# Designing a minibinder against an HPt domain

The target is an HPt (histidine phosphotransfer) domain-containing protein from Paracoccaceae.

Target sequence: MNGLVDTTVLYEAMDILGSRRLRRSIRKGFRCLKKDLEQLSALDATANAGFWANRVHLACGPCAVFGAAALTDAMRELEEELRNDRLQHVPKISRLVSQLAISTESELNRLTKVSFF

Starting binder, 92 residues: MKFEKYLRILNSDDEDSVIKALKKIIKILKKLDDNHPTSEEEKKVVIKIAEKIVKFLEEQQSKDEKASDKLDYFIHIFLIFLSDLKEEIENQ

The two are predicted to dock like this:
């Protein structure tokens, strides 16, 4: 286990939701997160930092359900910087979140490919 | 099918009871979705009930000091489930 995903957390969510709904939720959640991060990096965040803080906040819940601890921690830091208008830190933290989103989704896809029989 | 019973339990201070109620609601909604050939109107009623429950849970999160990590986890599982169920019904 590489620390990107807490499998105890992930597998409890899978037991409740089922593998089909969980995999679909992972796919949708990461598509939306990547789109939001792309838009955040391309837009003037100073004009709408509160909006982006709320978008990041909403994404934290699902990521925590998936067991994505490292990604969730980085996202909470990004949310805090946006909410407190410390925009000079946002590009670096956003790049960290983007890197973690890619590696975390890859690990989640690997962990959820194996069906329970 | 008695969603009102489970709505009362969601107001409980006992987190384990709230978590059990959330799991029961998910089980009931999964059964209705999977095995019931319902009309579009009946599906809309189920979704409205589910949206009322989501709104109630979000209001509880706003009012309370921080919910425990365990309760917050199950609330978000429930929100994921309802979002997915709504999308399924809208695509039918």
């Amino acid at each position: 286990m590489n620390g990107l995903v807490d499998t105890t957390v992930l597998y409890e969510a899978m037991d409740i939701l089922g593998s089909r709904r969980l995999r679909r939720s992972i796919r949708k959640g990461f598509r939306c997160l990547k789109k939001d991060l792309e838009q955040l990096s391309a837009l003037d965040a100073t004009a709408n930092a509160g909006f982006w803080a709320n978008r990041v906040h909403l994404a934290c819940g699902p990521c925590a359900v998936f067991g994505a601890a490292a990604l969730t921690d980085a996202m909470r830091e990004l949310e805090e910087e946006l909410r407190n208008d410390r925009l000079q830190h946002v590009p670096k933290i956003s790049r960290l979140v983007s890197q973690l989103a890619i590696s975390t989704e890859s690990e989640l896809n690997r962990l959820t490919k194996v069906s329970f029989f | 099918m008695k969603f009102e019973k489970y709505l009362r339990i969601l107001n409980s201070d006992d987190e384990d009871s709230v978590i059990k109620a959330l799991k029961k609601i998910i089980k009931i909604l999964k059964k209705l979705d999977d095995n019931h050939p319902t009309s579009e109107e009946e599906k809309k009623v189920v979704i409205k009930i589910a949206e009322k429950i989501v709104k109630f849970l979000e209001e509880q999160q706003s009012k309370d000091e921080k919910a425990s990590d365990k309760l917050d986890y199950f609330i978000h599982i429930f929100l994921i489930f309802l979002s997915d169920l709504k999308e399924e019904i809208e695509n039918q």

The target's site is mostly helical. V9, A13, I16, L17, G61, P62, A64 and V65 form a nonpolar patch, bordered by acidic E12 and the basic residues R20, R21, R24 and K28. The binder meets it with helices 2 and 4.

All structures and outcomes here come from computational predictions of the interface, not from measurement. Each design mutates the parent, the best binder so far, and mutations always refer to binder positions.

## 1. F81Q and D84K

F81 packs against target L17 and R21, while D84 forms salt bridges with target R21 and R24. Predicted binding deteriorates sharply, and no reliable pose emerges. Lysine is probably repelled by the arginines, and glutamine may cover L17 poorly.

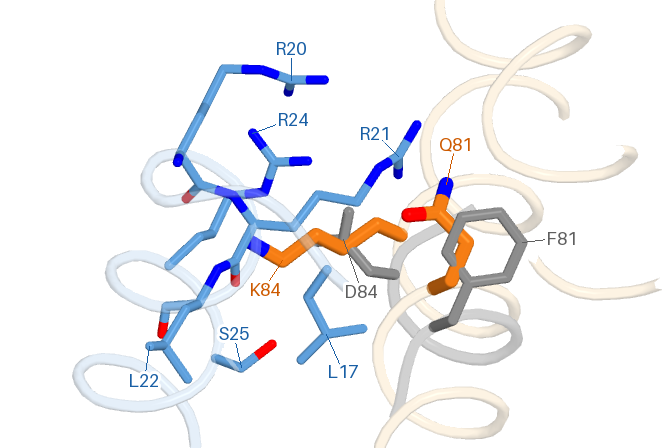
F81Q and D84K overlaid on the parent's pose near target L17, R21 and R24, with old side chains gray, new ones orange and target residues blue. In every panel, a dashed line is a polar contact in that particular model; the description keeps to bonds found in a majority of the models.

## 2. D33V and F81V

D33 pairs with the charge of target R21, and F81 lies against target L17 and R21. The modelled complex becomes less stable. Both valines only graze the target. Binder D34 takes over the bridge to R21, apparently without making up the loss.

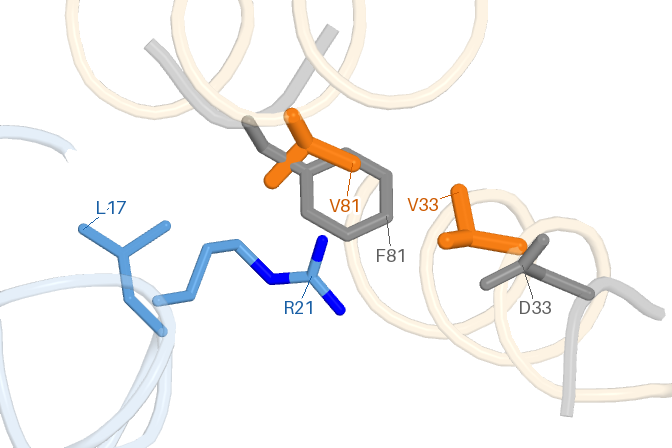
D33V and F81V beside target L17 and R21.

## 3. H76N and E88R

H76 rests on target G61, and E88 bridges to target R20, R21 and R24. The predicted hold tightens, so this design becomes the parent. N76 still rests on G61, while R88 gives up the bridges and brings a positive charge near R24. These contacts do not explain the gain.

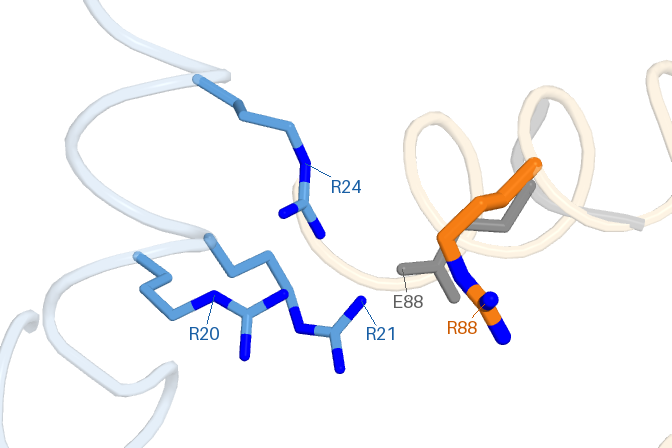
E88R beside target R20, R21 and R24.

## 4. K30S, N76Q, I80M and F81E

K30 hydrogen-bonds to the backbone of target I16. N76 touches target G61, I80 touches L17, P62 and V65, and F81 touches L17 and R21. This design shows a large loss of predicted affinity and has no dependable pose. Placing a charge beside nonpolar L17 is one plausible cause among four changes.

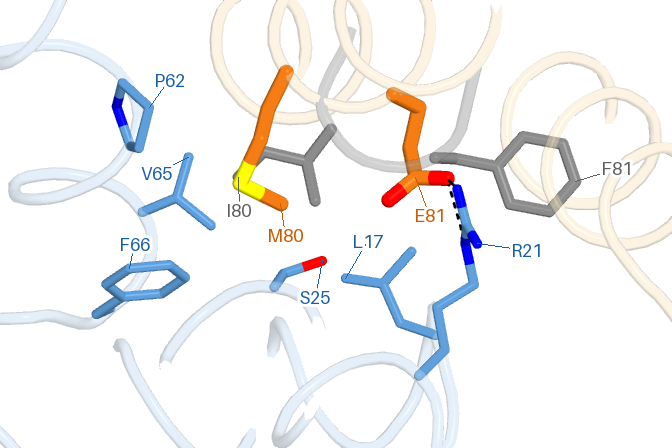
I80M and F81E near target L17, R21, P62 and V65.

## 5. F3M and I9A

Both residues sit in binder helix 1, without steady contact with the target. In silico, the pair looks like a wash, and the parent stays. The new residues also remain off the interface, although binder F74 picks up a contact with target E12.

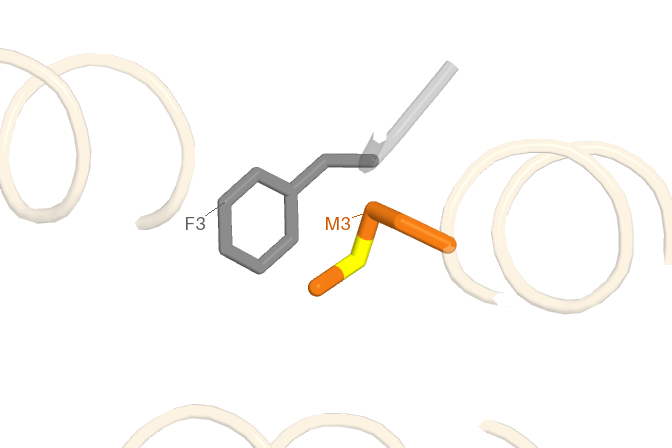
F3M, with no target residue close enough to draw.

## 6. S62A and I77S

S62, in helix 3, makes no lasting target contact, whereas I77 nestles among target A13, I16, L17 and V65. Predicted binding falls steeply. A62 stays off the interface, and S77 reaches only I16. With its neighbours unchanged, the small polar serine probably leaves the patch underfilled.

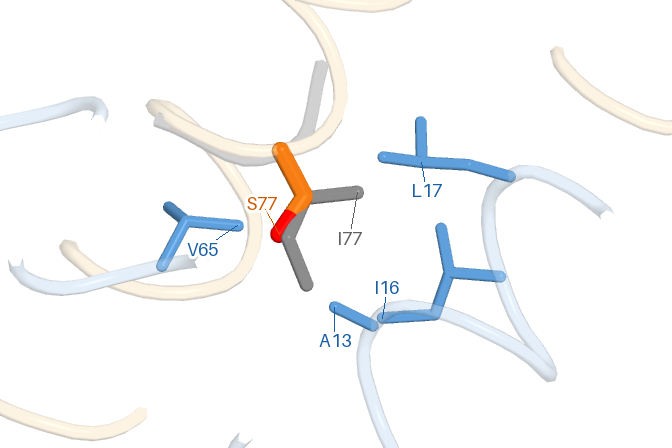
I77S among target A13, I16, L17 and V65.

## 7. K30W and N76I

K30 bonds to the backbone of target I16, and N76 lies on target G61. With these mutations, the complex is expected to be less stable. W30 spreads over target I16, L17 and R21, and I76 reaches P62 and V65 as well as G61. However, binder Y73 loses target V9 and E12, so the added bulk may shift the binder on the site.

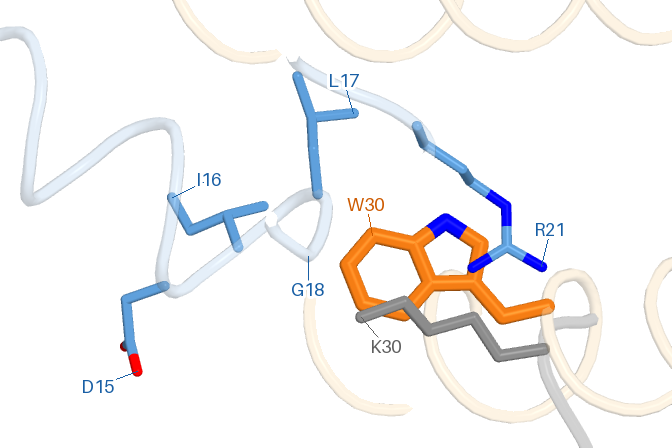
K30W near target I16, L17 and R21.

## 8. F81R and E87K

F81 covers target L17 and R21, and E87 forms a salt bridge with target K28. The modelled hold is far looser, with no trustworthy pose. Both new positive charges would face a basic stretch of the target, making repulsion a likely reason.

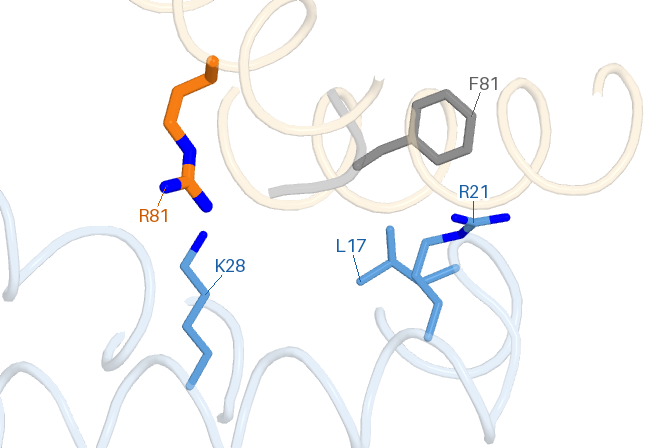
F81R overlaid on the parent's pose near target L17, R21 and K28.

## 9. F74K and R88M

F74 leans on target I16, and R88 sits near the like charge of target R24. Computed affinity drops greatly. K74 bridges to target E12 and M88 packs against R24, both seemingly favorable. Losing nonpolar cover beside I16 may matter, but the contacts give no clear explanation.

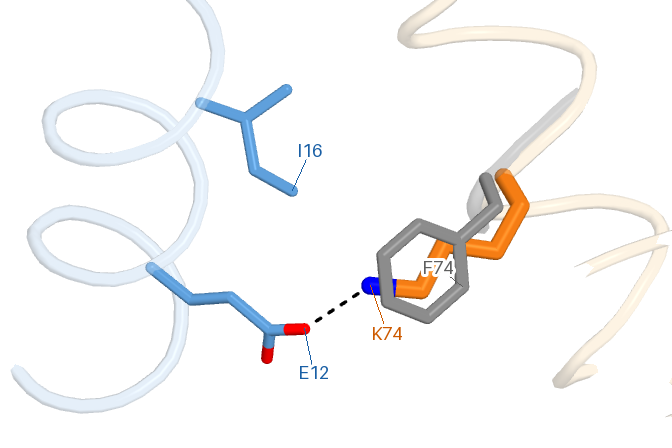
F74K beside target E12 and I16.

## 10. I77Y and I80P

I77 contacts target A13, I16, L17 and V65, while I80 contacts L17, P62 and V65. The prediction is a major downgrade, and the pose is uncertain. Proline lacks the backbone NH that a helix needs and may distort helix 4, while tyrosine may crowd the patch.

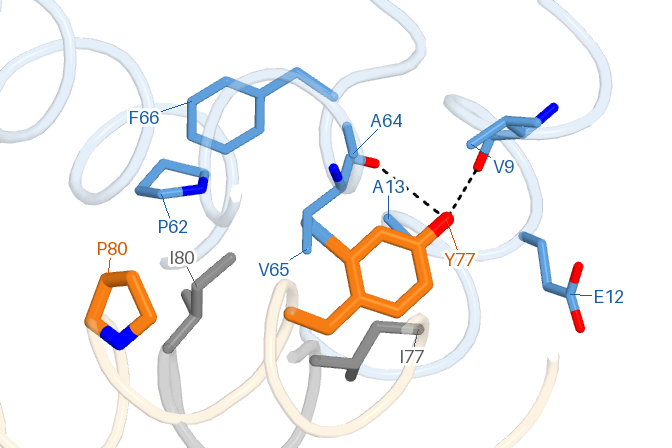
I77Y and I80P near target A13, P62 and V65.

## 11. D84E and L85Y

D84 bridges to target R21 and R24, and L85 has no steady partner on the target. Predicted binding deteriorates. E84 engages only R24, and Y85 adds no contact. The shorter aspartate may be better placed to reach both arginines, though tyrosine could also contribute to the loss.

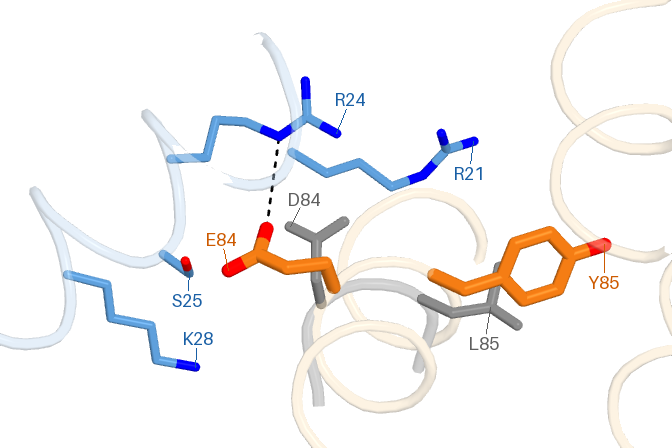
D84E and L85Y near target R21, R24 and K28.

## 12. Y73W and D84P

Y73 hydrogen-bonds to the backbone of target V9 and A13 and packs on V9, E12 and V65. D84 holds target R21 and R24. The computed complex is much less stable. W73 packs broadly and bonds to the backbone of target A64, but P84 loses both salt bridges and probably strains the helix. Binder K30 and F74 also let go of target I16.

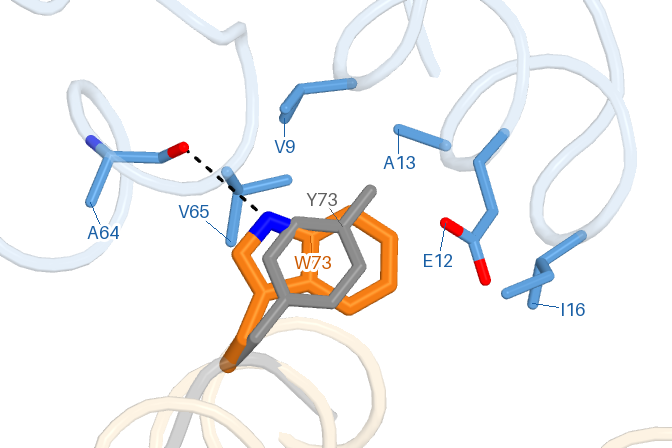
Y73W among target V9, E12, A13, I16, A64 and V65.

## 13. Y73L and I80T

Y73 binds around target V9, E12, A13 and V65, and I80 covers target L17, P62 and V65. The predicted grip loosens greatly. L73 retains only V9, and T80 merely brushes the target. Losing hydrogen bonds and packing together probably accounts for the decline.

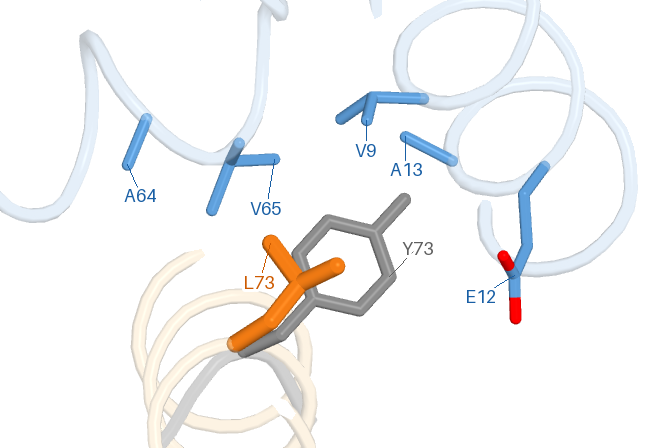
Y73L near target V9, E12 and V65.

## 14. K70R, Y73R, I77S and F81V

K70 has no steady target contact, and Y73 lies against target V9, E12 and V65. I77 fills the nonpolar patch, and F81 meets target L17 and R21. This design gains predicted affinity and becomes the parent.

R70 and R73 both form salt bridges with target E12, and R73 also packs on V9, A64 and V65. S77 makes only faint contact, while V81 keeps R21. I77S and F81V appeared in weaker designs earlier, so context seems to matter: the new bridges may offset the reduced packing.

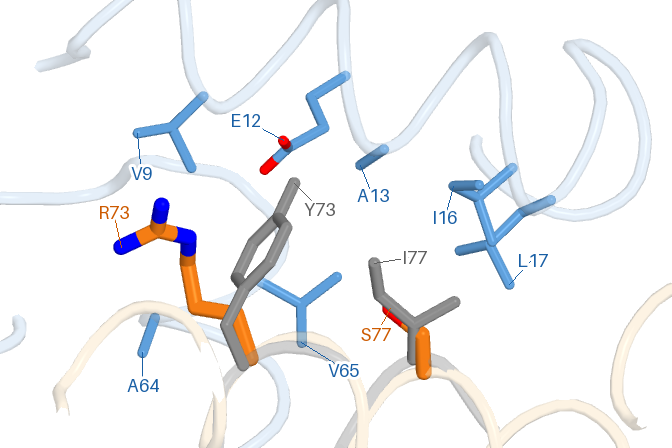
Y73R and I77S near target V9, E12, I16, L17, A64 and V65.

## 15. K23M, I26T, R73Q and N76Q

K23 and I26 both press on target I16. R73 bridges to target E12 and packs beside it, and N76 touches target G61. In the model this is a severe downgrade, without a credible pose. Glutamine cannot keep the salt bridge at 73, and threonine offers I16 less nonpolar surface, so several losses may add up.

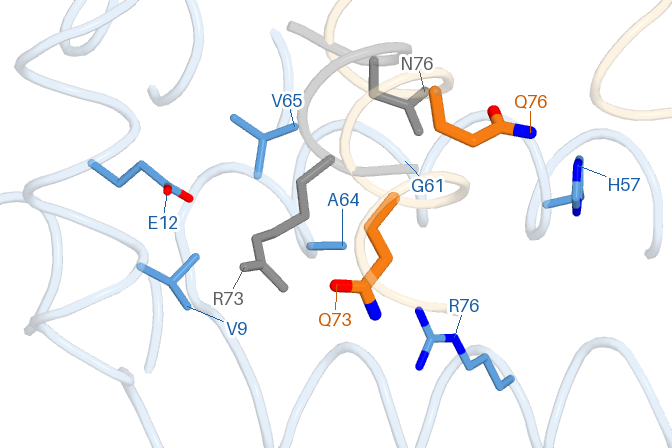
R73Q and N76Q overlaid on the parent's pose near target V9, E12, G61 and V65.

## 16. K30Y, S77V, S83E and E87D

K30 bonds to the backbone of target I16, and S77 skims the nonpolar patch. S83 has no regular target contact, and E87 pairs with target K28. Binding is predicted to be far weaker.

Y30 trades the hydrogen bond for packing on target L17 and R21, and V77 meets L17 and V65. D87 keeps K28, which E83 only grazes. Meanwhile, binder R73, I80 and V81 each lose a packing contact, suggesting that the helix sits less well.

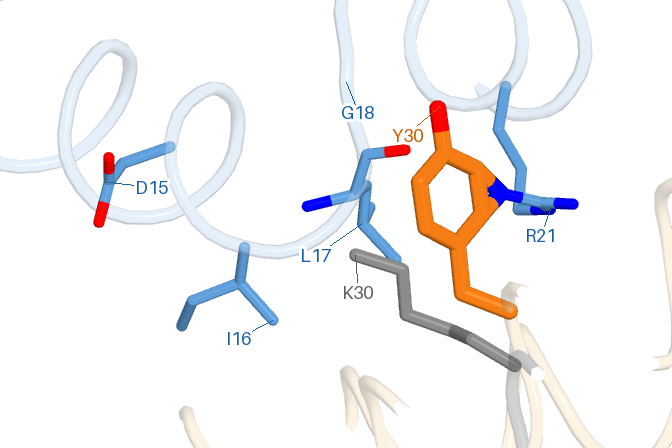
K30Y near target I16, L17 and R21.

## 17. F74V and K86Q

F74 packs against target E12 and I16, while K86 makes no steady target contact. The modelled complex is more stable, and both mutations are kept. V74 only brushes I16, Q86 stays off the interface, and binder R70 loses its bridge to E12. The contacts do not account for the improvement, though removing a positive charge might suit the site's basic edge.

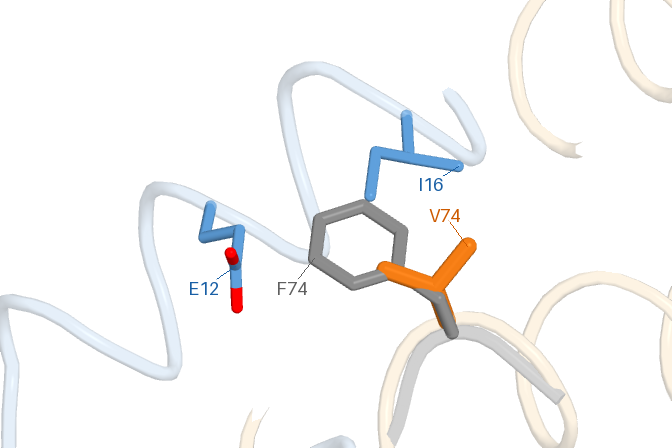
F74V beside target E12 and I16.

## What this target wants from a binder

Design 17 is the best overall, predicted to bind far better than the start, with a confidently modelled interface. It carries K70R, Y73R, F74V, H76N, I77S, F81V, K86Q and E88R.

Final sequence: MKFEKYLRILNSDDEDSVIKALKKIIKILKKLDDNHPTSEEEKKVVIKIAEKIVKFLEEQQSKDEKASDRLDRVINSFLIVLSDLQERIENQ

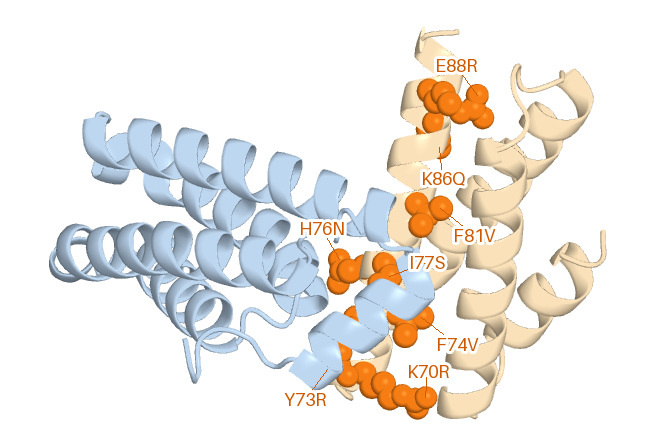
The final complex, with the target pale blue, the binder pale orange and side chains that differ from the start as orange spheres.

The predictions favor a nonpolar centre with matched charges on either side. At one end, binder R73 pairs with target E12 and packs on V9 and A64. At the other, acidic binder residues meet the target's basic edge: D33 pairs with R21, E87 with K28, and D84 with R21, R24 and K28.

Between them, binder K23 and I26 cover target I16, while K30 bonds to its backbone. Binder N76 rests on target G61, nonpolar I80 on L17, and nonpolar V81 on R21. Small residues at 74, 77 and 81 are tolerated in the design that has arginines at 70 and 73.

The predictions disfavor proline in helix 4, aromatic residues at 30, polar or charged residues at 81, and lysine at 84 or 87. Every design mutated several positions, so these preferences are inferences from combinations. Extra contacts alone do not guarantee better predicted binding.